Client: The target is a phosphoribosyltransferase domain-containing protein from Hydrogenophaga: MGVLTALLHRIPGLPSICQVCGSWPAAPICPACCQRHAPPLGRCQRCARPLPDDAALCGECLTATGSSPVQRCLTAVDYRFPWDGLIGRFKFRNEPGWAGPLGDLMVQSASRQDFLAPDMLLVPVPVTPARLAERGYNQAWELCRVIGRRTGLQTMAEALVRLGDTSDQHRLTRAQRLVNLRGAFVVHPLVVSRLAEKRVVLVDDVRTTGATLHHAGLALRHAGAIEVRALVLARTPQAAQDGETGR

The starting design is a 64-residue minibinder: MKKLTITLELDLGENDAVLYMKFSDGSFFVILAEFDEPSSQLSEEDKKGVAAYMAKQMLEVLFS

Structure prediction before any mutation:
Amino acid sequence: MGVLTALLHRIPGLPSICQVCGSWPAAPICPACCQRHAPPLGRCQRCARPLPDDAALCGECLTATGSSPVQRCLTAVDYRFPWDGLIGRFKFRNEPGWAGPLGDLMVQSASRQDFLAPDMLLVPVPVTPARLAERGYNQAWELCRVIGRRTGLQTMAEALVRLGDTSDQHRLTRAQRLVNLRGAFVVHPLVVSRLAEKRVVLVDDVRTTGATLHHAGLALRHAGAIEVRALVLARTPQAAQDGETGR
Amino acid sequence: MKKLTITLELDLGENDAVLYMKFSDGSFFVILAEFDEPSSQLSEEDKKGVAAYMAKQMLEVLFS
């Protein structure tokens, strides 16, 4: 699976090796593996947890009070085999070329659910400056670019900025001790007017608790977006939430 | 020379704050932050300090 496989993957029109099952000739994720490991799955429209029935919302989302800044969340797959390994290569192993195949999964999921409309704006969830320096790219932006190209939706790569860490703990003012701005979201002033009255789709690679999407969505709503959705590649399963019950 | 007015508006929720930095040309910044403790315990001096700190961070985004 070394350098020759990577080179074959980059040449248009040439076959590749399926990185899940090893079939050749194949796409990097062959259709059979997509069918087997990413079948259509009923999910909560708010948190994307799997649902066994036709329900639109899980019990926790039905009983939640107050409005959510993110009205709908769609996740293409769960963060488990084979997706956890492929996302790891994409996220940590400097293999940004995975954005194509993984982004195609997200587009397919969004199409099946009628999740995207032509007037919506795609906004990637930014990484912190430290993460960008470490990885060299933003995984969410790479997915967002693929989705934009496949769907024709407009992207706004710079709509959100994520604050880094201040390292001077010994000189923290009282204000700095009262509020945590590490990883906080700022809506960029040069694009704020373009968000007014718009429907925005946040794009991210992995959802765990939803806190990142919640705060990013809230910033966009305060900037004037009338609707925020989230389109995510993978959701981290949580055993207590995901129904390892006797259902 | 025409003045450029900057207005800071701090909206406090129970456990979060939103700062708007509004410019007289209609542009603005928005930043959201969470408190570690409920906002009802903040003095007026604390609110001013929080607004100033959030505004400083927002300006650093613009000029970085």

Where do they meet?

Consultant: The binder's third strand pairs with the target backbone at Asn180 and Val187. Its helix covers target Leu178, Val179 and Leu181, while its sheet faces target His215, His222 and Ala223. Residues numbered above 64 always belong to the target, and the others we discuss to the binder. All structures and binding effects here are computed predictions, not measurements.

Client: Suppose I claim that methionine in place of Ile31 makes a better binder. Do you agree?

Consultant: I agree, it is predicted to bind better. Ile31, on the third strand, rests against Val186. Methionine keeps that contact and also reaches Leu163 and Leu181, so a longer, flexible chain seems to suit this hydrophobic patch. The mutation is carried forward.

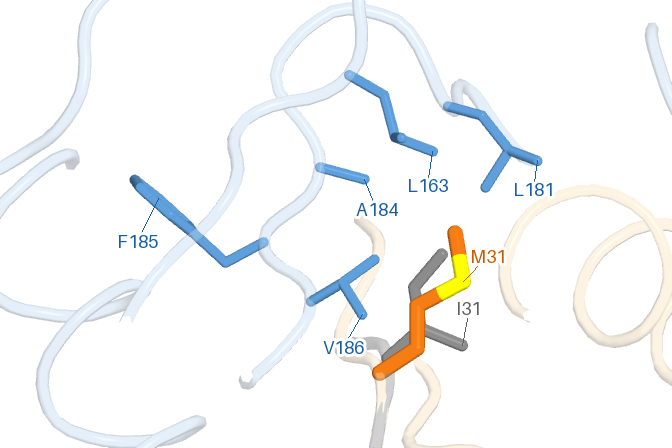
Methionine (orange) in place of Ile31 (gray), with target residues including Leu163, Leu181 and Val186 in blue. Here and below, any dashes link polar atoms that lie close in one sampled model; the text counts only contacts that most of the models share.

Client: Does valine in place of Phe29 weaken binding?

Consultant: No, predicted binding looks unaffected. Either side chain at this strand position meets Pro189, suggesting that the ring adds little. Elsewhere, Glu37 gains Leu178 and Met31 loses Leu181. The mutation is not kept.

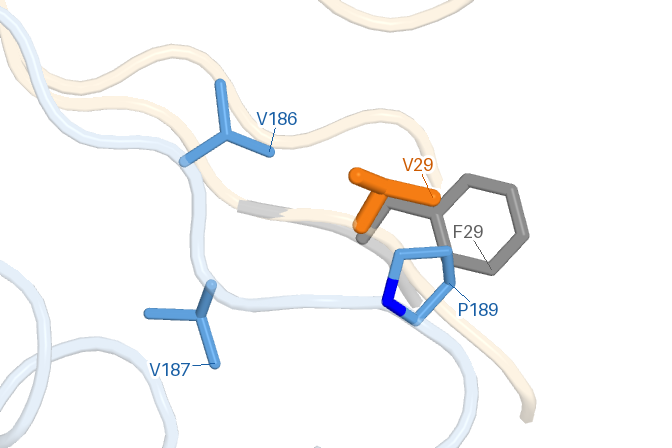
Valine in place of Phe29, beside target Val186, Val187 and Pro189.

Client: Which way does glutamate in place of Ala33 shift affinity?

Consultant: Sharply downward, in the prediction. Ala33, on the pairing strand, only grazes Val179, Asn180, Leu181 and Ala184. The mutant cannot be placed reliably on the target, so its contacts are unknown. Probably a large, charged group cannot fit where a methyl group sits.

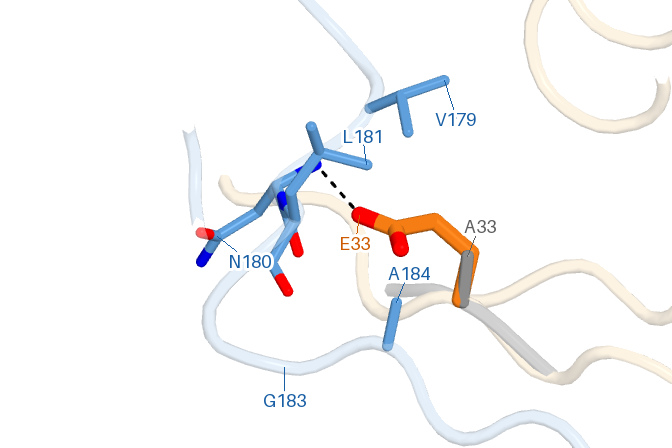
The site of glutamate in place of Ala33, with target Val179, Asn180, Leu181 and Ala184.

Client: Is histidine in place of Val18 an improvement over the best design so far?

Consultant: No, it is a predicted step backward. Val18, on the second strand, leans against His222, whereas histidine loses that contact and merely brushes Leu218. Met31 also loses Leu181. A compact, nonpolar group may support the target's ring better.

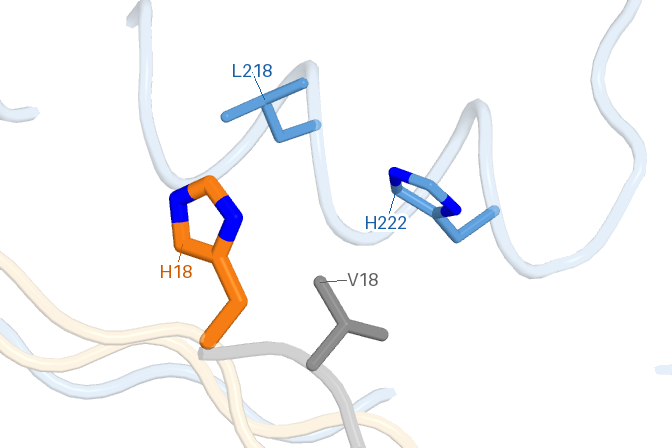
Histidine in place of Val18, near target Leu218 and His222.

Client: Threonine in place of Val61 gives a better binder: agree or disagree?

Consultant: Disagree; it is expected to bind worse. Val61, on the helix, contacts Val161 and Val186. Threonine meets Leu163 instead, while Met58 and Leu62 pick up Val186. The shapes are similar, so the likely cost is putting a hydroxyl among hydrophobic side chains.

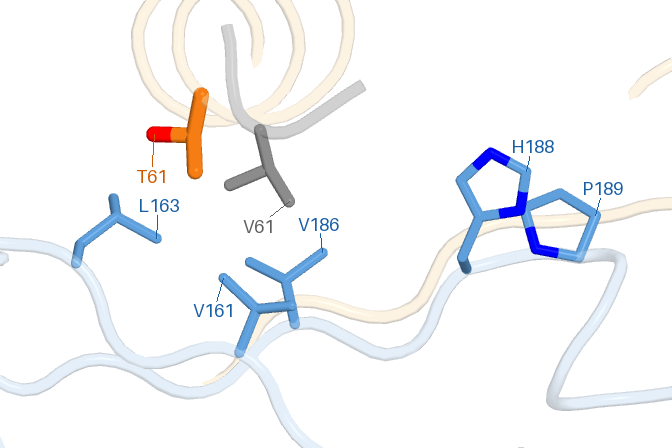
Threonine in place of Val61, with target Val161, Leu163 and Val186.

Client: Does serine in place of Phe28 weaken binding?

Consultant: Yes, the prediction says it does. Phe28 extends from the third strand to cover Val192 and Ala223. Serine gives up both and hydrogen-bonds to His222, while Val30 loses its packing against Val187. The new bond apparently cannot repay the lost hydrophobic burial.

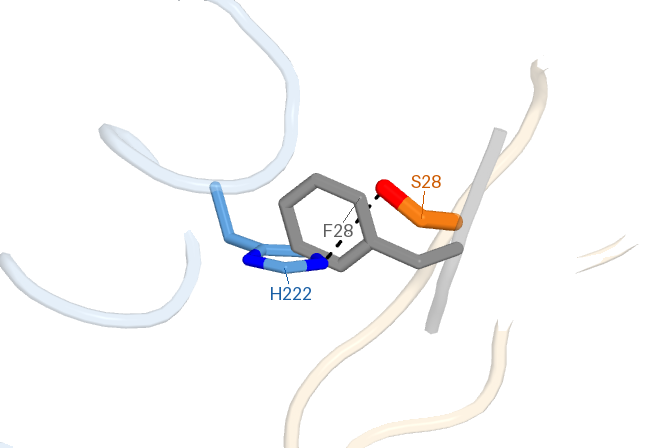
Serine in place of Phe28 near target His222, with the earlier binder overlaid on the new pose.

Client: Where does affinity go with leucine in place of Phe35?

Consultant: Upward; modelled affinity rises. Phe35, in the loop after the strand, lies against Leu178 and Val179, yet leucine hardly reaches Leu178. The benefit may be indirect: Glu37 gains a salt bridge to Arg174 and contact with Leu178, and Met54 meets Val179. Although Met31 loses Leu181 and Glu34 loses its hydrogen bond to His215, this becomes the best design so far.

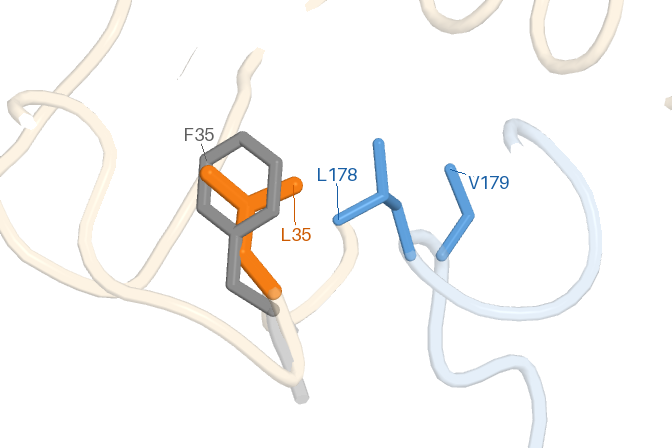
Leucine in place of Phe35, beside target Leu178 and Val179.

Client: Is the mutant with glutamine in place of Met54 an improvement on that?

Consultant: No, computed binding is weaker. This helix position trades Val179 for Leu181, and Asp46 loses its packing against Arg174. New contacts from Tyr53 and Gln57 to Thr166 do not compensate, perhaps because an amide is costly to bury against a nonpolar surface.

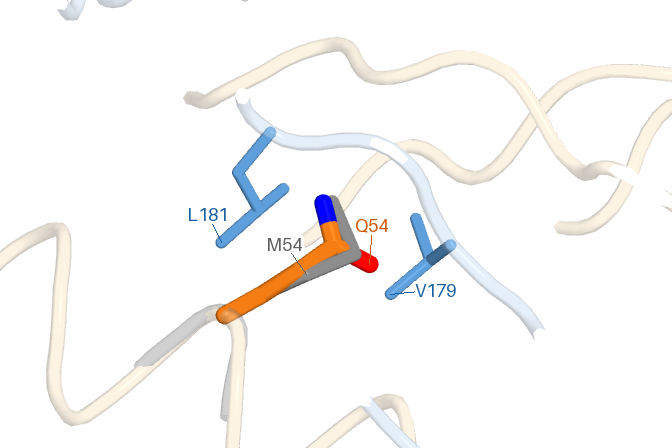
Glutamine in place of Met54, near target Val179 and Leu181.

Client: Say I claim that asparagine in place of Leu35 binds better. Would you agree?

Consultant: I disagree; it is predicted to bind worse. Both residues only skim Leu178, but with asparagine the salt bridge from Glu37 to Arg174 disappears and Met54 moves from Val179 to Leu181. Met31 and Glu34 regain their earlier contacts, yet a nonpolar residue here may position the loop better.

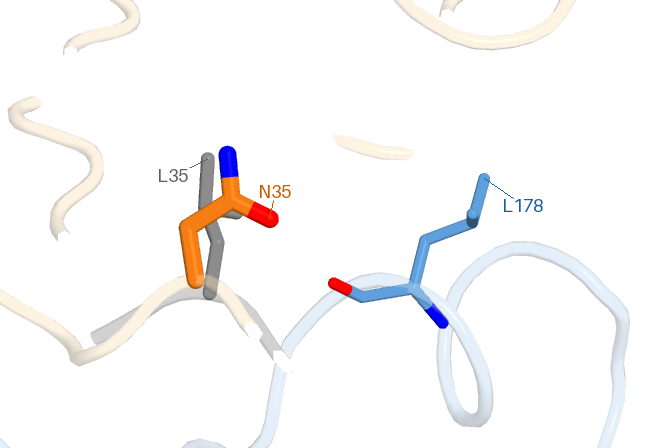
Asparagine in place of Leu35, beside target Leu178.

Client: Does binding suffer with isoleucine in place of Asp36?

Consultant: No, modelled binding is about the same. This loop residue bonds backbone to backbone with Leu178 either way. Isoleucine adds packing against Leu178 and Asn180, possibly offset by lost packing between Asp46 and Arg174 and between Met54 and Val179. Asp36 stays.

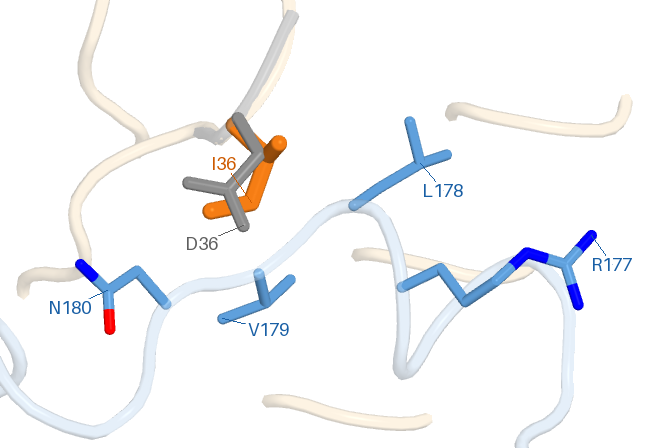
Isoleucine in place of Asp36, alongside target Arg177 through Asn180.

Client: Predict how methionine in place of Phe29 shifts affinity.

Consultant: Upward, and the predicted gain is large. Phenylalanine touches Pro189, while methionine contacts both His188 and Pro189, and Leu62 now meets the same pair. A flexible, unbranched chain plausibly lets strand and helix close around this target loop together. This mutant becomes the best design so far.

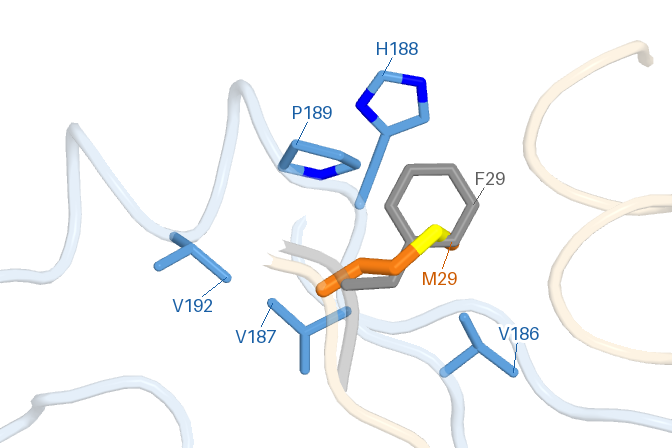
Methionine in place of Phe29, with target His188, Pro189 and Val192.

Client: Does asparagine in place of Asp36 improve on it?

Consultant: No, it is predicted to be on par. The backbone bond to Leu178 persists, and asparagine adds packing there and a hydrogen bond to the backbone of Arg177. That bond may simply replace one to water. The mutation is not kept.

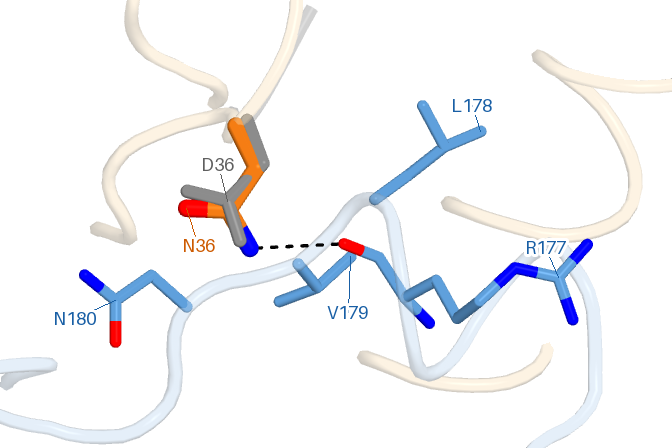
Asparagine in place of Asp36, alongside target Arg177 through Asn180.

Client: Methionine in place of Leu35 makes a better binder: agree or disagree?

Consultant: Disagree; expected binding is about equal, so leucine stays. Methionine settles against Leu178 and Val179, where leucine makes only glancing contact with Leu178. More direct contact from this position does not seem to help.

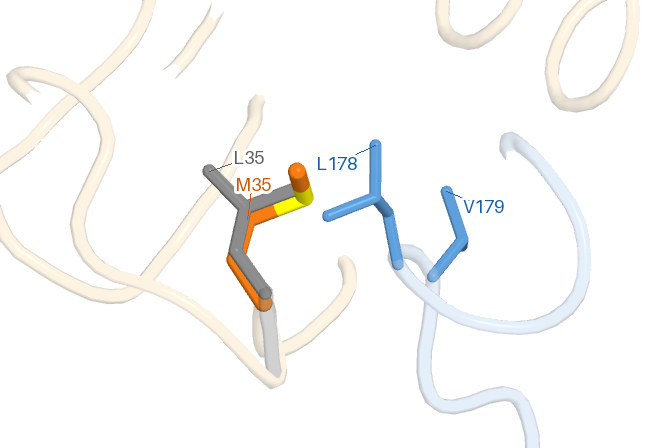
Methionine in place of Leu35, beside target Leu178 and Val179.

Client: Does isoleucine in place of Leu32 weaken binding?

Consultant: No, computed binding looks unaffected. Both keep the strand's backbone bond to Phe185 and touch Leu218 and Ala219, with isoleucine exchanging His215 for His222. It looks like an even trade between similar hydrophobic groups, and Leu32 stays.

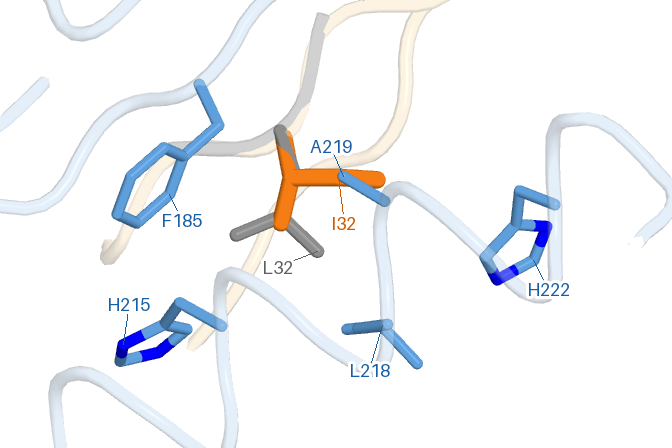
Isoleucine in place of Leu32, with target Phe185, His215, Leu218, Ala219 and His222.

Client: In which direction does tyrosine in place of Leu62 move affinity?

Consultant: Downward; affinity is expected to drop. From the helix, Leu62 contacts His188 and Pro189. Tyrosine keeps only Pro189, and Met29 loses His188 too, suggesting that the bulky ring disrupts their shared fit.

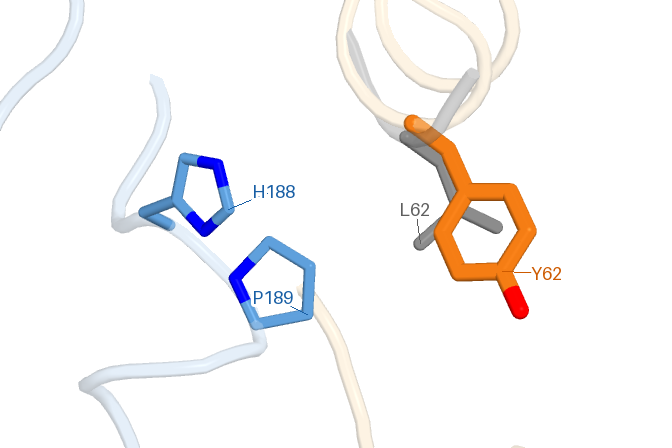
Tyrosine in place of Leu62, near target His188 and Pro189.

Client: Is glutamate in place of Asp36 an improvement?

Consultant: No, it is on par in the prediction and is not kept. The backbone bond to Leu178 remains, while the longer chain touches Arg177, Leu178 and Asn180 and hydrogen-bonds to Asn180. With isoleucine and asparagine also making no clear difference, the backbone is probably what counts here.

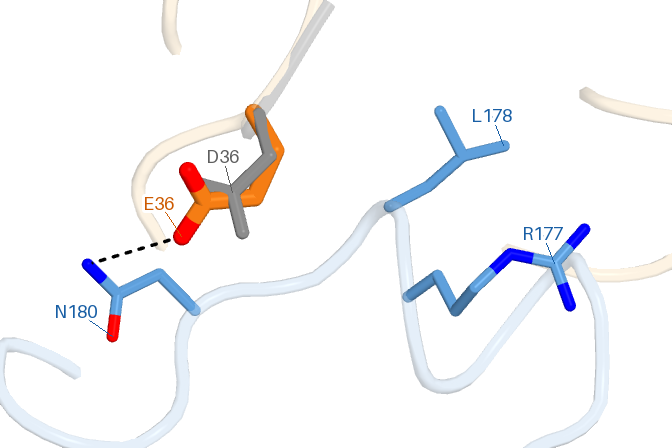
Glutamate in place of Asp36, with target Arg177, Leu178 and Asn180.

Client: Would you agree that valine in place of Gln57 gives a better binder?

Consultant: No, modelled binding is about equal. Gln57, on the helix, contacts Leu163 and Leu181, while the shorter valine keeps only Leu163. Easier burial of a nonpolar group may balance the lost reach. Gln57 stays.

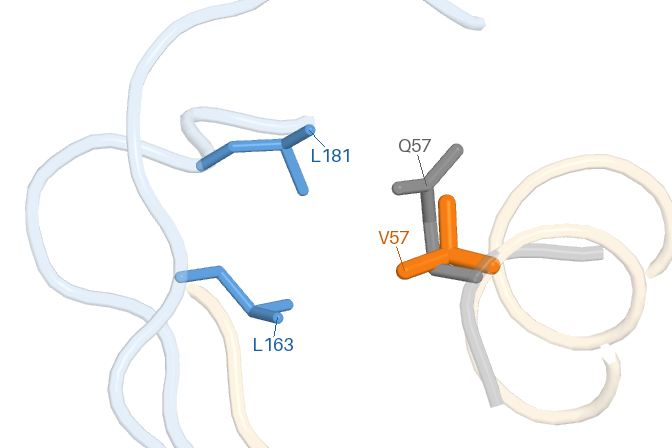
Valine in place of Gln57, near target Leu163 and Leu181.

Client: Does lysine in place of Tyr20 weaken binding?

Consultant: Yes, it is predicted to. Tyr20, on the second strand, both lies against His222 and hydrogen-bonds to it. Lysine offers only a bond to that residue's backbone, and Met29 and Leu62 both lose His188. The aromatic ring probably helps seat the sheet.

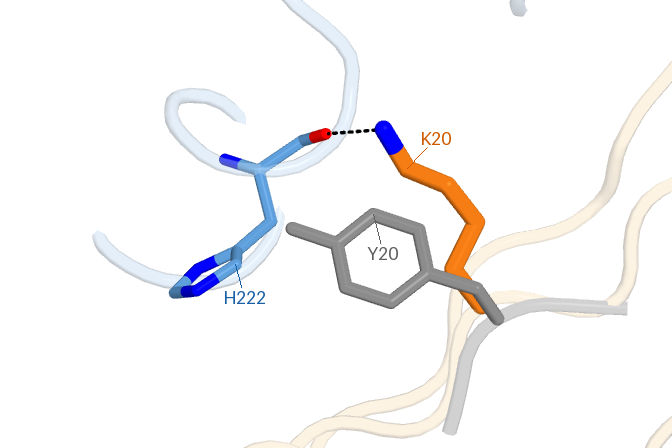
Lysine in place of Tyr20, beside target His222.

Client: Which design is best overall?

Consultant: The one with methionine in place of Phe29, methionine in place of Ile31 and leucine in place of Phe35. It is predicted to bind far better than the start, with a confidently modelled interface.

Its sequence is: MKKLTITLELDLGENDAVLYMKFSDGSFMVMLAELDEPSSQLSEEDKKGVAAYMAKQMLEVLFS

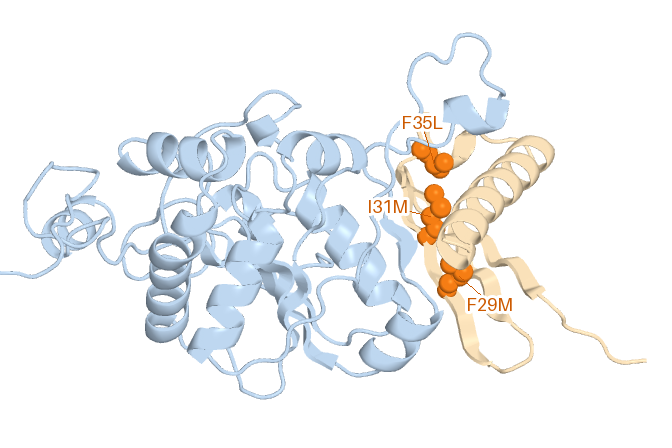
The whole final complex, with the target pale blue, the binder pale orange and the side chains of Met29, Met31 and Leu35 as orange spheres.

Client: So what does this target want from a binder?

Consultant: The predictions favor a strand and loop whose backbone at binder positions 30, 32, 34 and 36 pairs with target Val187, Phe185, Asn180 and Leu178. Around that, they favor flexible hydrophobic chains: Met29 with Leu62 at His188 and Pro189, and Met31 at Leu163 and Val186. Position 35 does best with leucine or methionine, alongside a salt bridge from Glu37 to Arg174.

They also favor keeping Val18 and Tyr20 against His222, Phe28 over Val192 and Ala223, and nonpolar Met54 and Val61 on the helix. Positions 32, 36 and 57 tolerate the substitutions tried. They argue against polar replacements at the hydrophobic contacts, a bulky tyrosine at 62 and, above all, a large, charged residue in place of Ala33.